Designing a minibinder against a YpoC family protein

The target is a YpoC family protein from Salibacterium aidingense, with this sequence: MDELDIPGHLAVSPFYNTALIRDENPRKSKYPFIDEILWHNGVAELPPWEAPLQYIPVLFKEWDEDFSYVETCFSKKDRKTAYPYMIYHIASVISIISWMNHTRVPDVSAPSIGKELEELKRSPSNIGDRIVFVTAKPDHHHSFKQLQSLMIENRKQFAIVKLEEKKRKSGSFNDSRREI

Its site combines the helical residues Arg79, Asp129, Arg130, Phe133, Ala136, His141, His142 and Gln146 with the loop residues Lys77, Asn126, Lys137 and His140.

The binder has 93 residues and meets the site with its first and third helices. Its starting sequence is the first running best: GARELAREIAAQRAELEEKIAYYAANPNAVTEPVFARIRATVARSKELEEELEEKLEEGVDDESEEAEDIADEIDKLLGELFDLYLEAKNLQQ

The predicted pose of the binder on its target:
Amino acid sequence: MDELDIPGHLAVSPFYNTALIRDENPRKSKYPFIDEILWHNGVAELPPWEAPLQYIPVLFKEWDEDFSYVETCFSKKDRKTAYPYMIYHIASVISIISWMNHTRVPDVSAPSIGKELEELKRSPSNIGDRIVFVTAKPDHHHSFKQLQSLMIENRKQFAIVKLEEKKRKSGSFNDSRREI
Amino acid sequence: GARELAREIAAQRAELEEKIAYYAANPNAVTEPVFARIRATVARSKELEEELEEKLEEGVDDESEEAEDIADEIDKLLGELFDLYLEAKNLQQ
């Protein structure tokens, strides 16, 4: 399965300039919004917004793994190398916020994405202005500082979400178990 | 190059200035220090924009380290201005 259609509301600049991905290992290649794209194409078992405890930690781990490299790119003024990492992790911030609110990623076009995220119950402060800023200038060092701050805020929010999800599971019949 | 980067930043600075003007309509003792820093940041950015243009007119290569360093400082000031904008917005809630 080498071909994936990109949902129209995700297939916009700066994330995509095409409607299609051709890649044998698309998750490893770090395409923006890849988890929702895989669900859209019938490859993923679960919609990620219904399984935030399974999907969100992976995105945090990927950020932790890439952080030092991206920081080094900016210290060397290598904005071109940093750019695809910034785009991927900006998409991860948007995805984490959406899935913490149990909804799929909204229309990611600016300024729509800013308004959409501001309306969510659980989001970082000033998310509308901040997400619009980082998506407009993903190769700027200040966008990297904002992205770092957004990830920290998302982790704090996610700690609360984990408690809420445990209560939801204990409040329902739990014969189902999930393997990662 | 440096010229195109500086033009993009100047456009974004102008957009931020419009948003800031909304919050600057009713300054007070709590918010005035933030607006003073905003004014200083904008003034410094415009100074560097003029410096870059002068050097390019003198023949400095748009892709030289000299031109890129000025453009990078202008970019840094945009980031500082953005943070000041968020601060001003939060104080005026």

All structures and changes in binding described here come from prediction, not measurement. Every substitution is made in the binder, and each design is compared with the running best.

1. On helix 3, Asp75 forms a salt bridge with target Arg79 and a hydrogen bond with target His140, while Leu86 rests against target Asn126, Asp129 and Arg130. What do D75N and L86H do together? The predicted effect is strongly negative, and no reliable binding arrangement emerges. Removing a charge or making a nonpolar contact polar could each be responsible.

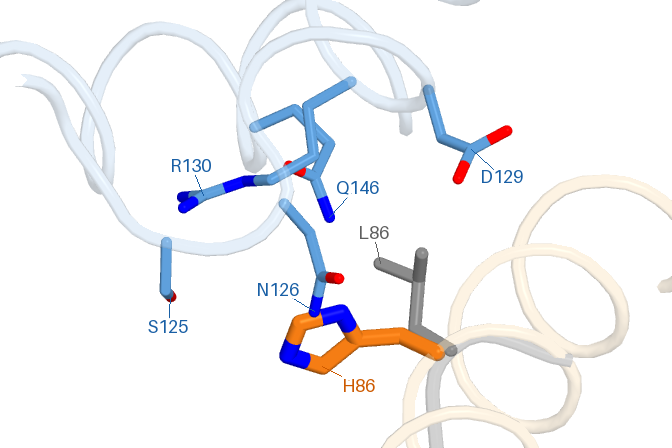
L86H is overlaid on the earlier pose near target Asn126, Asp129 and Arg130, with the old side chain gray, the new one orange and target residues blue. These views use one predicted model apiece and draw its polar contacts as dashes; the text counts only contacts that most of the models share.

2. Binder Phe82 lies among target Asp129, Arg130, Phe133 and Gln146, and binder Lys89 pairs with that same Asp129. What follows from F82L with K89R? These helix 3 substitutions have a strongly negative predicted effect, leaving the binder's placement uncertain. Arginine keeps the charge, so the lost ring is a plausible cause, though this design cannot separate the two.

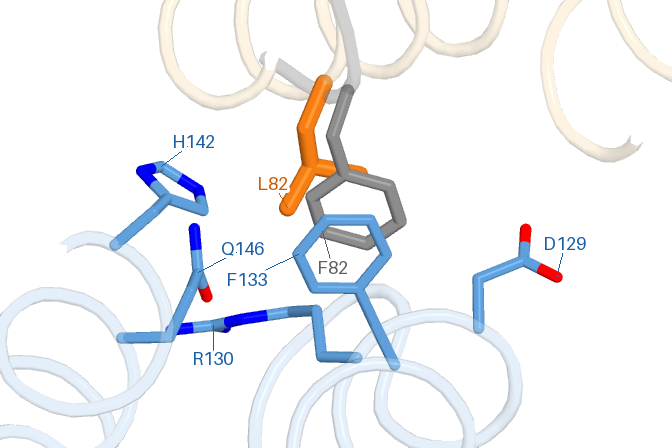
F82L is shown with target Asp129, Arg130 and Phe133.

3. What happens when F82L alone replaces the ring at those four target residues? The predicted effect is negative. Leu82 touches target Phe133, His142 and Gln146 but no longer reaches Asp129 or Arg130. Binder Asp75 also loses its packing against target His140, and binder Asp83 its hydrogen bond to target His142. The broad ring probably spans a surface that leucine cannot cover.

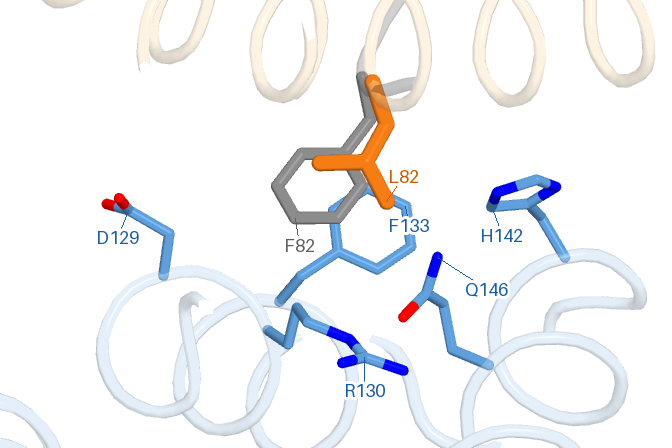
F82L appears among target Arg130, Phe133, His142 and Gln146.

4. Ala11, on helix 1, makes no lasting contact with the target. Does A11E matter? The predicted effect is about neutral, and the running best keeps alanine. Glu11 finds no steady partner either, which probably explains why its charge is tolerated.

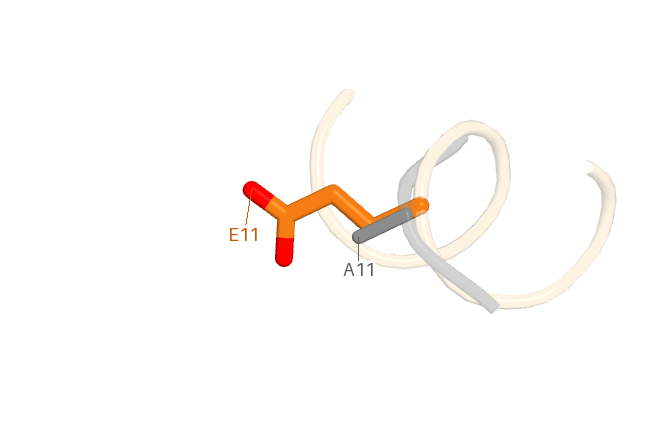
A11E is shown with no target residue close enough to draw.

5. Binder Lys19 pairs with target Asp129, binder Asp72 pairs with target Lys77 and Arg79, and the backbone of binder Gly79 hydrogen-bonds to target His142. How do K19H, D72R and G79S fare? Their predicted effect is strongly negative, with no dependable model of the complex. Arg72 may repel its two positive neighbours, but weakening the charge at binder position 19 or adding bulk at 79 could also contribute.

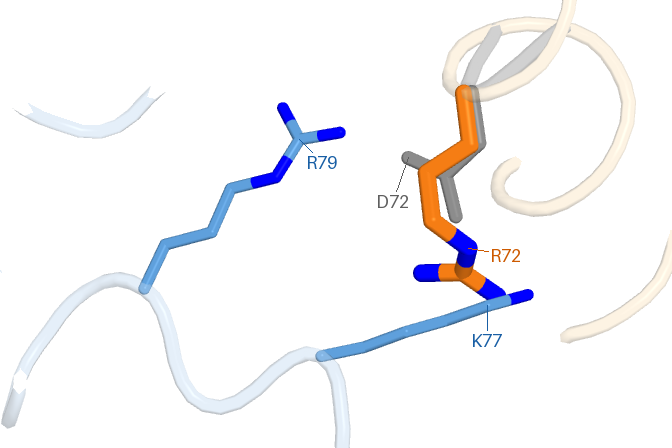
D72R is overlaid on the earlier pose beside target Lys77 and Arg79.

6. Glu8 on helix 1 forms a salt bridge with target Lys137, and Tyr85 on helix 3 lies against target Asp129 and hydrogen-bonds to it. What comes of E8R with Y85M? The pair has a negative predicted effect. Arg8 loses the bridge and only grazes target His140, while Met85 keeps the packing without the hydrogen bond. Either missing polar contact might account for the decline.

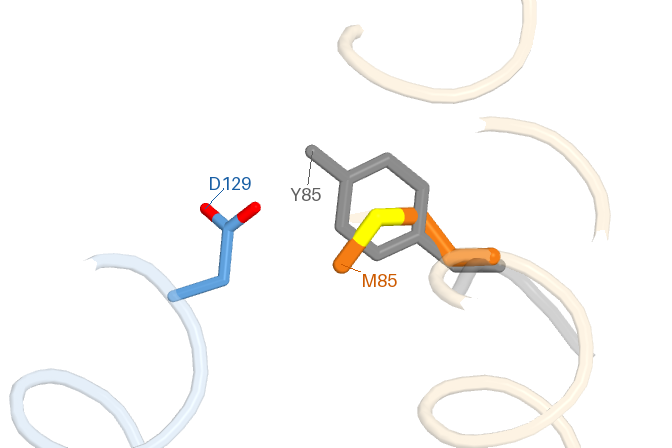
Y85M is shown next to target Asp129.

7. Binder Lys19 and Leu86 both meet target Asp129, the first through a salt bridge and the second through packing. What if K19E and L86E replace them? The predicted effect is strongly negative, and the binder cannot be placed with confidence. Repulsion is a likely reason, since two new carboxylates would flank an acidic residue.

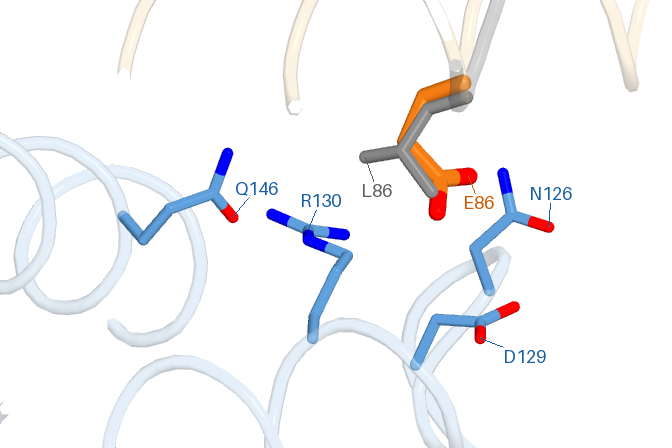
L86E is overlaid on the earlier pose near target Asn126, Asp129 and Arg130.

8. Leu5 on helix 1 only brushes target Arg79, Lys137 and His140, while binder Tyr85 hydrogen-bonds to target Asp129. What do L5Y and Y85R bring? The predicted effect is positive, and this design becomes the running best. Tyr5 lies against target Arg79 and His140 and hydrogen-bonds to the His141 backbone, while Arg85 forms a salt bridge with target Asp129. Binder Glu8 and Gln12 gain hydrogen bonds to target His140, and binder Glu68 meets target Lys77. Salt bridges are lost from binder Lys19 to target Asp129, and from binder Asp72 and Asp75 to target Arg79. The larger ring may anchor helix 1, though neither substitution can take sole credit.

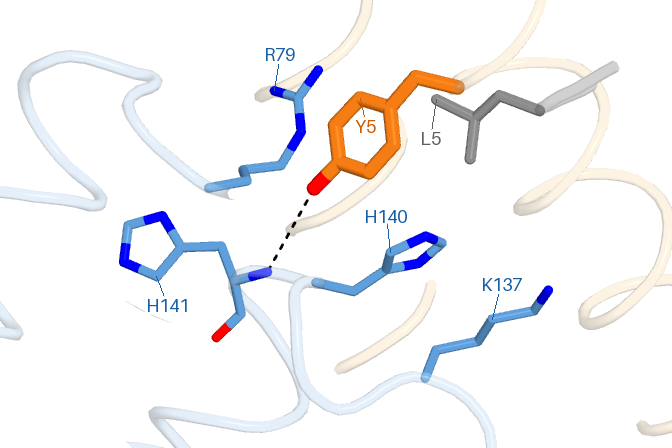
L5Y is shown with target Arg79, Lys137, His140 and His141.

9. Binder Glu68 now touches target Lys77 and pairs with target Arg79, and binder Phe82 still covers the patch around target Phe133. How does E68Q with F82I compare? Here the predicted effect is strongly negative, and no trustworthy pose results. Isoleucine, like leucine in design 3, probably cannot replace the ring, while the part played by Gln68 is unresolved.

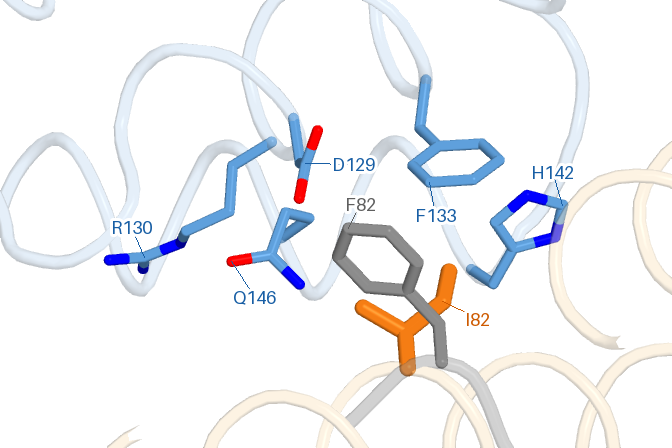
F82I appears among target Asp129, Arg130 and Phe133.

10. What does E68L do alone, removing the helix 3 glutamate that contacts target Lys77 and Arg79? Its predicted effect is positive, so Leu68 joins the running best. It keeps the contact with target Lys77 and gives up the salt bridge. Leucine may suit the lysine's hydrocarbon stem, but the contacts alone do not explain the gain.

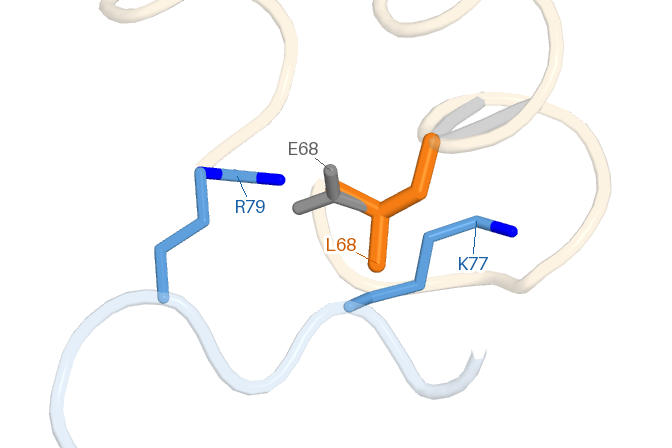
E68L is shown beside target Lys77 and Arg79.

11. Binder Ile9 and Gly79 lightly touch target His140 and His142, respectively, and binder Phe82 sits against target Asp129, Arg130 and Phe133. What results from I9L, G79V and F82L? Together they have a strongly negative predicted effect and yield no convincing complex. F82L is already unfavorable alone, and valine may add crowding where glycine lets helix 3 approach closely.

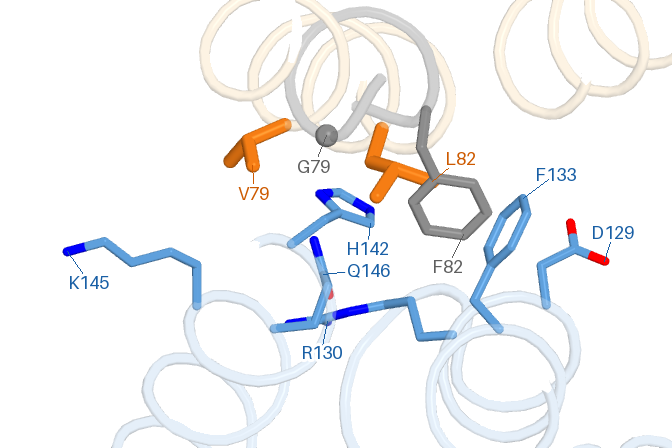
F82L and G79V are shown near target Phe133, His142 and Gln146.

12. Along helix 3, Leu68 contacts target Lys77, Leu78 contacts target Phe133 and His142, and Leu86 contacts target Asn126, Asp129 and Arg130. What is the effect of L68H, L78K and L86V? It is predicted to be strongly negative, with the binding geometry left unclear. Lys78 may bury a charge and the shorter Val86 may fall short of its partners, but no single cause is isolated.

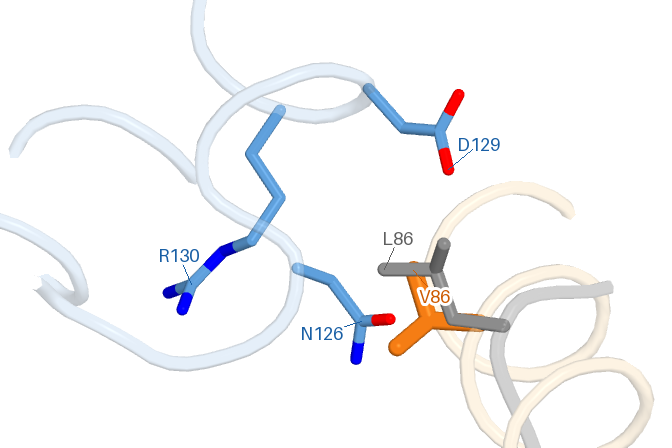
L86V is overlaid on the earlier pose beside target Asn126, Asp129 and Arg130.

13. Binder Ala11 has no steady partner, while binder Asp83 hydrogen-bonds to target Gln146 and binder Arg85 pairs with target Asp129. Where do A11E, D83E and R85Y lead? The predicted effect is positive, and all three enter the running best. Glu11 remains unpaired, Glu83 keeps the hydrogen bond, and Tyr85 again offers target Asp129 both packing and a hydrogen bond. Binder Gln12 also gains contacts with target Phe133 and His142. Given design 4, the benefit probably comes from position 83, 85 or both.

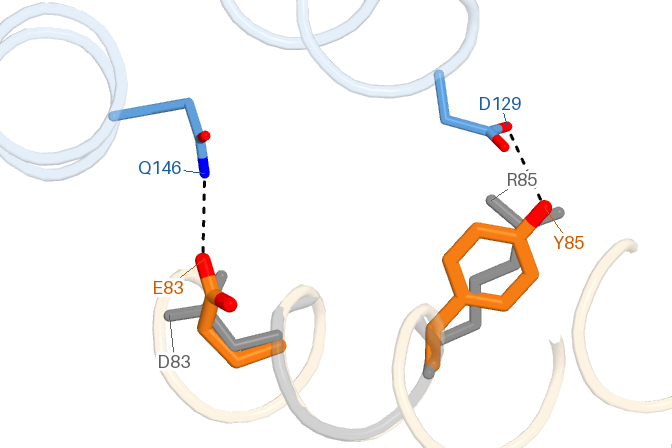
R85Y and D83E are shown with target Asp129 and Gln146.

14. Binder Tyr5 rests on target Arg79 and His140, and binder Asp69 pairs with target Lys77. Binder Asp75 now nestles against target His141 and His142, hydrogen-bonding to both backbones and the His142 side chain. What do Y5L, D69E and D75E change? The predicted effect is strongly negative. Leu5 retains only target His140, Glu69 has no steady contact, and Glu75 loses the hydrogen bonds to target His142. Binder Gln12 leaves target Phe133 and gains a bond to His140. The charges are unchanged, which points to side-chain length and shape.

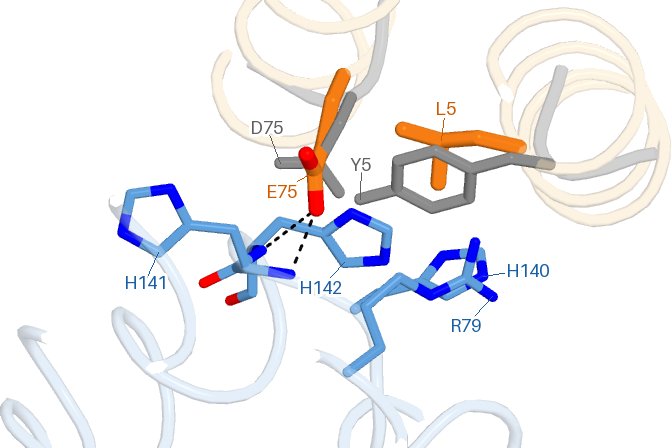
D75E and Y5L appear with target Arg79, His140, His141 and His142.

15. With binder Asp69 left alone, how do Y5I and D75E fare at those same contacts with target Arg79 and the three histidines? A strongly negative effect is predicted. Ile5 touches only target Arg79, and Glu75 gains a salt bridge to that residue but again loses the hydrogen bonds to target His142. Binder Gln12 loses target Phe133 and His142, although binder Asn90 gains a bond to target Asn126. The lost ring, the longer acid or both may be responsible.

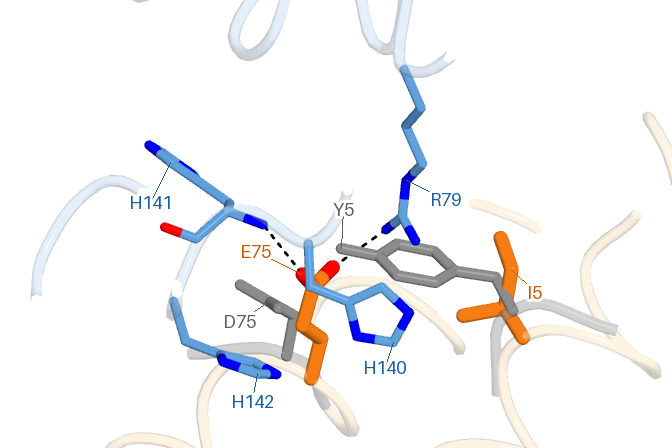
D75E and Y5I are shown near target Arg79, His140, His141 and His142.

Design 13 is the best overall, with a confidently modelled interface and far better predicted binding than the start. It carries L5Y, A11E, E68L and D83E: GAREYAREIAEQRAELEEKIAYYAANPNAVTEPVFARIRATVARSKELEEELEEKLEEGVDDESEEALDIADEIDKLLGELFELYLEAKNLQQ

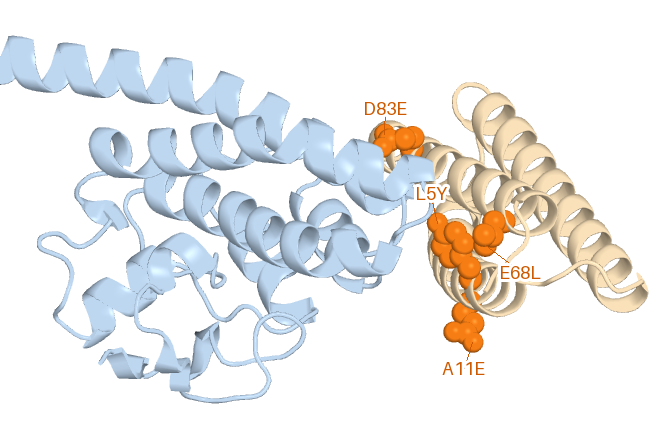
The final complex shows the target in pale blue and the binder in pale orange, with side chains that differ from the start as orange spheres.

Against this target, the predictions favor an aromatic Phe82 on helix 3, flanked by Leu78 and Leu86, covering the surface around target Arg130 and Phe133. They favor Lys19, Tyr85 and Lys89 around target Asp129, and nonpolar Leu68 with acidic Asp69 and Asp72 around target Lys77. The target's histidines are best met by aromatic Tyr5, polar Glu8 and Gln12, and the short acid Asp75, while binder Glu83 reaches target Gln146. Of these preferences, only Phe82 and Leu68 rest on single substitutions. The predictions argue against an aliphatic residue at binder position 82 and, less directly, against acids at 19 and 86, positive charges at 8, 72 and 78, added bulk at 79, and lengthening Asp75 while removing the ring at 5.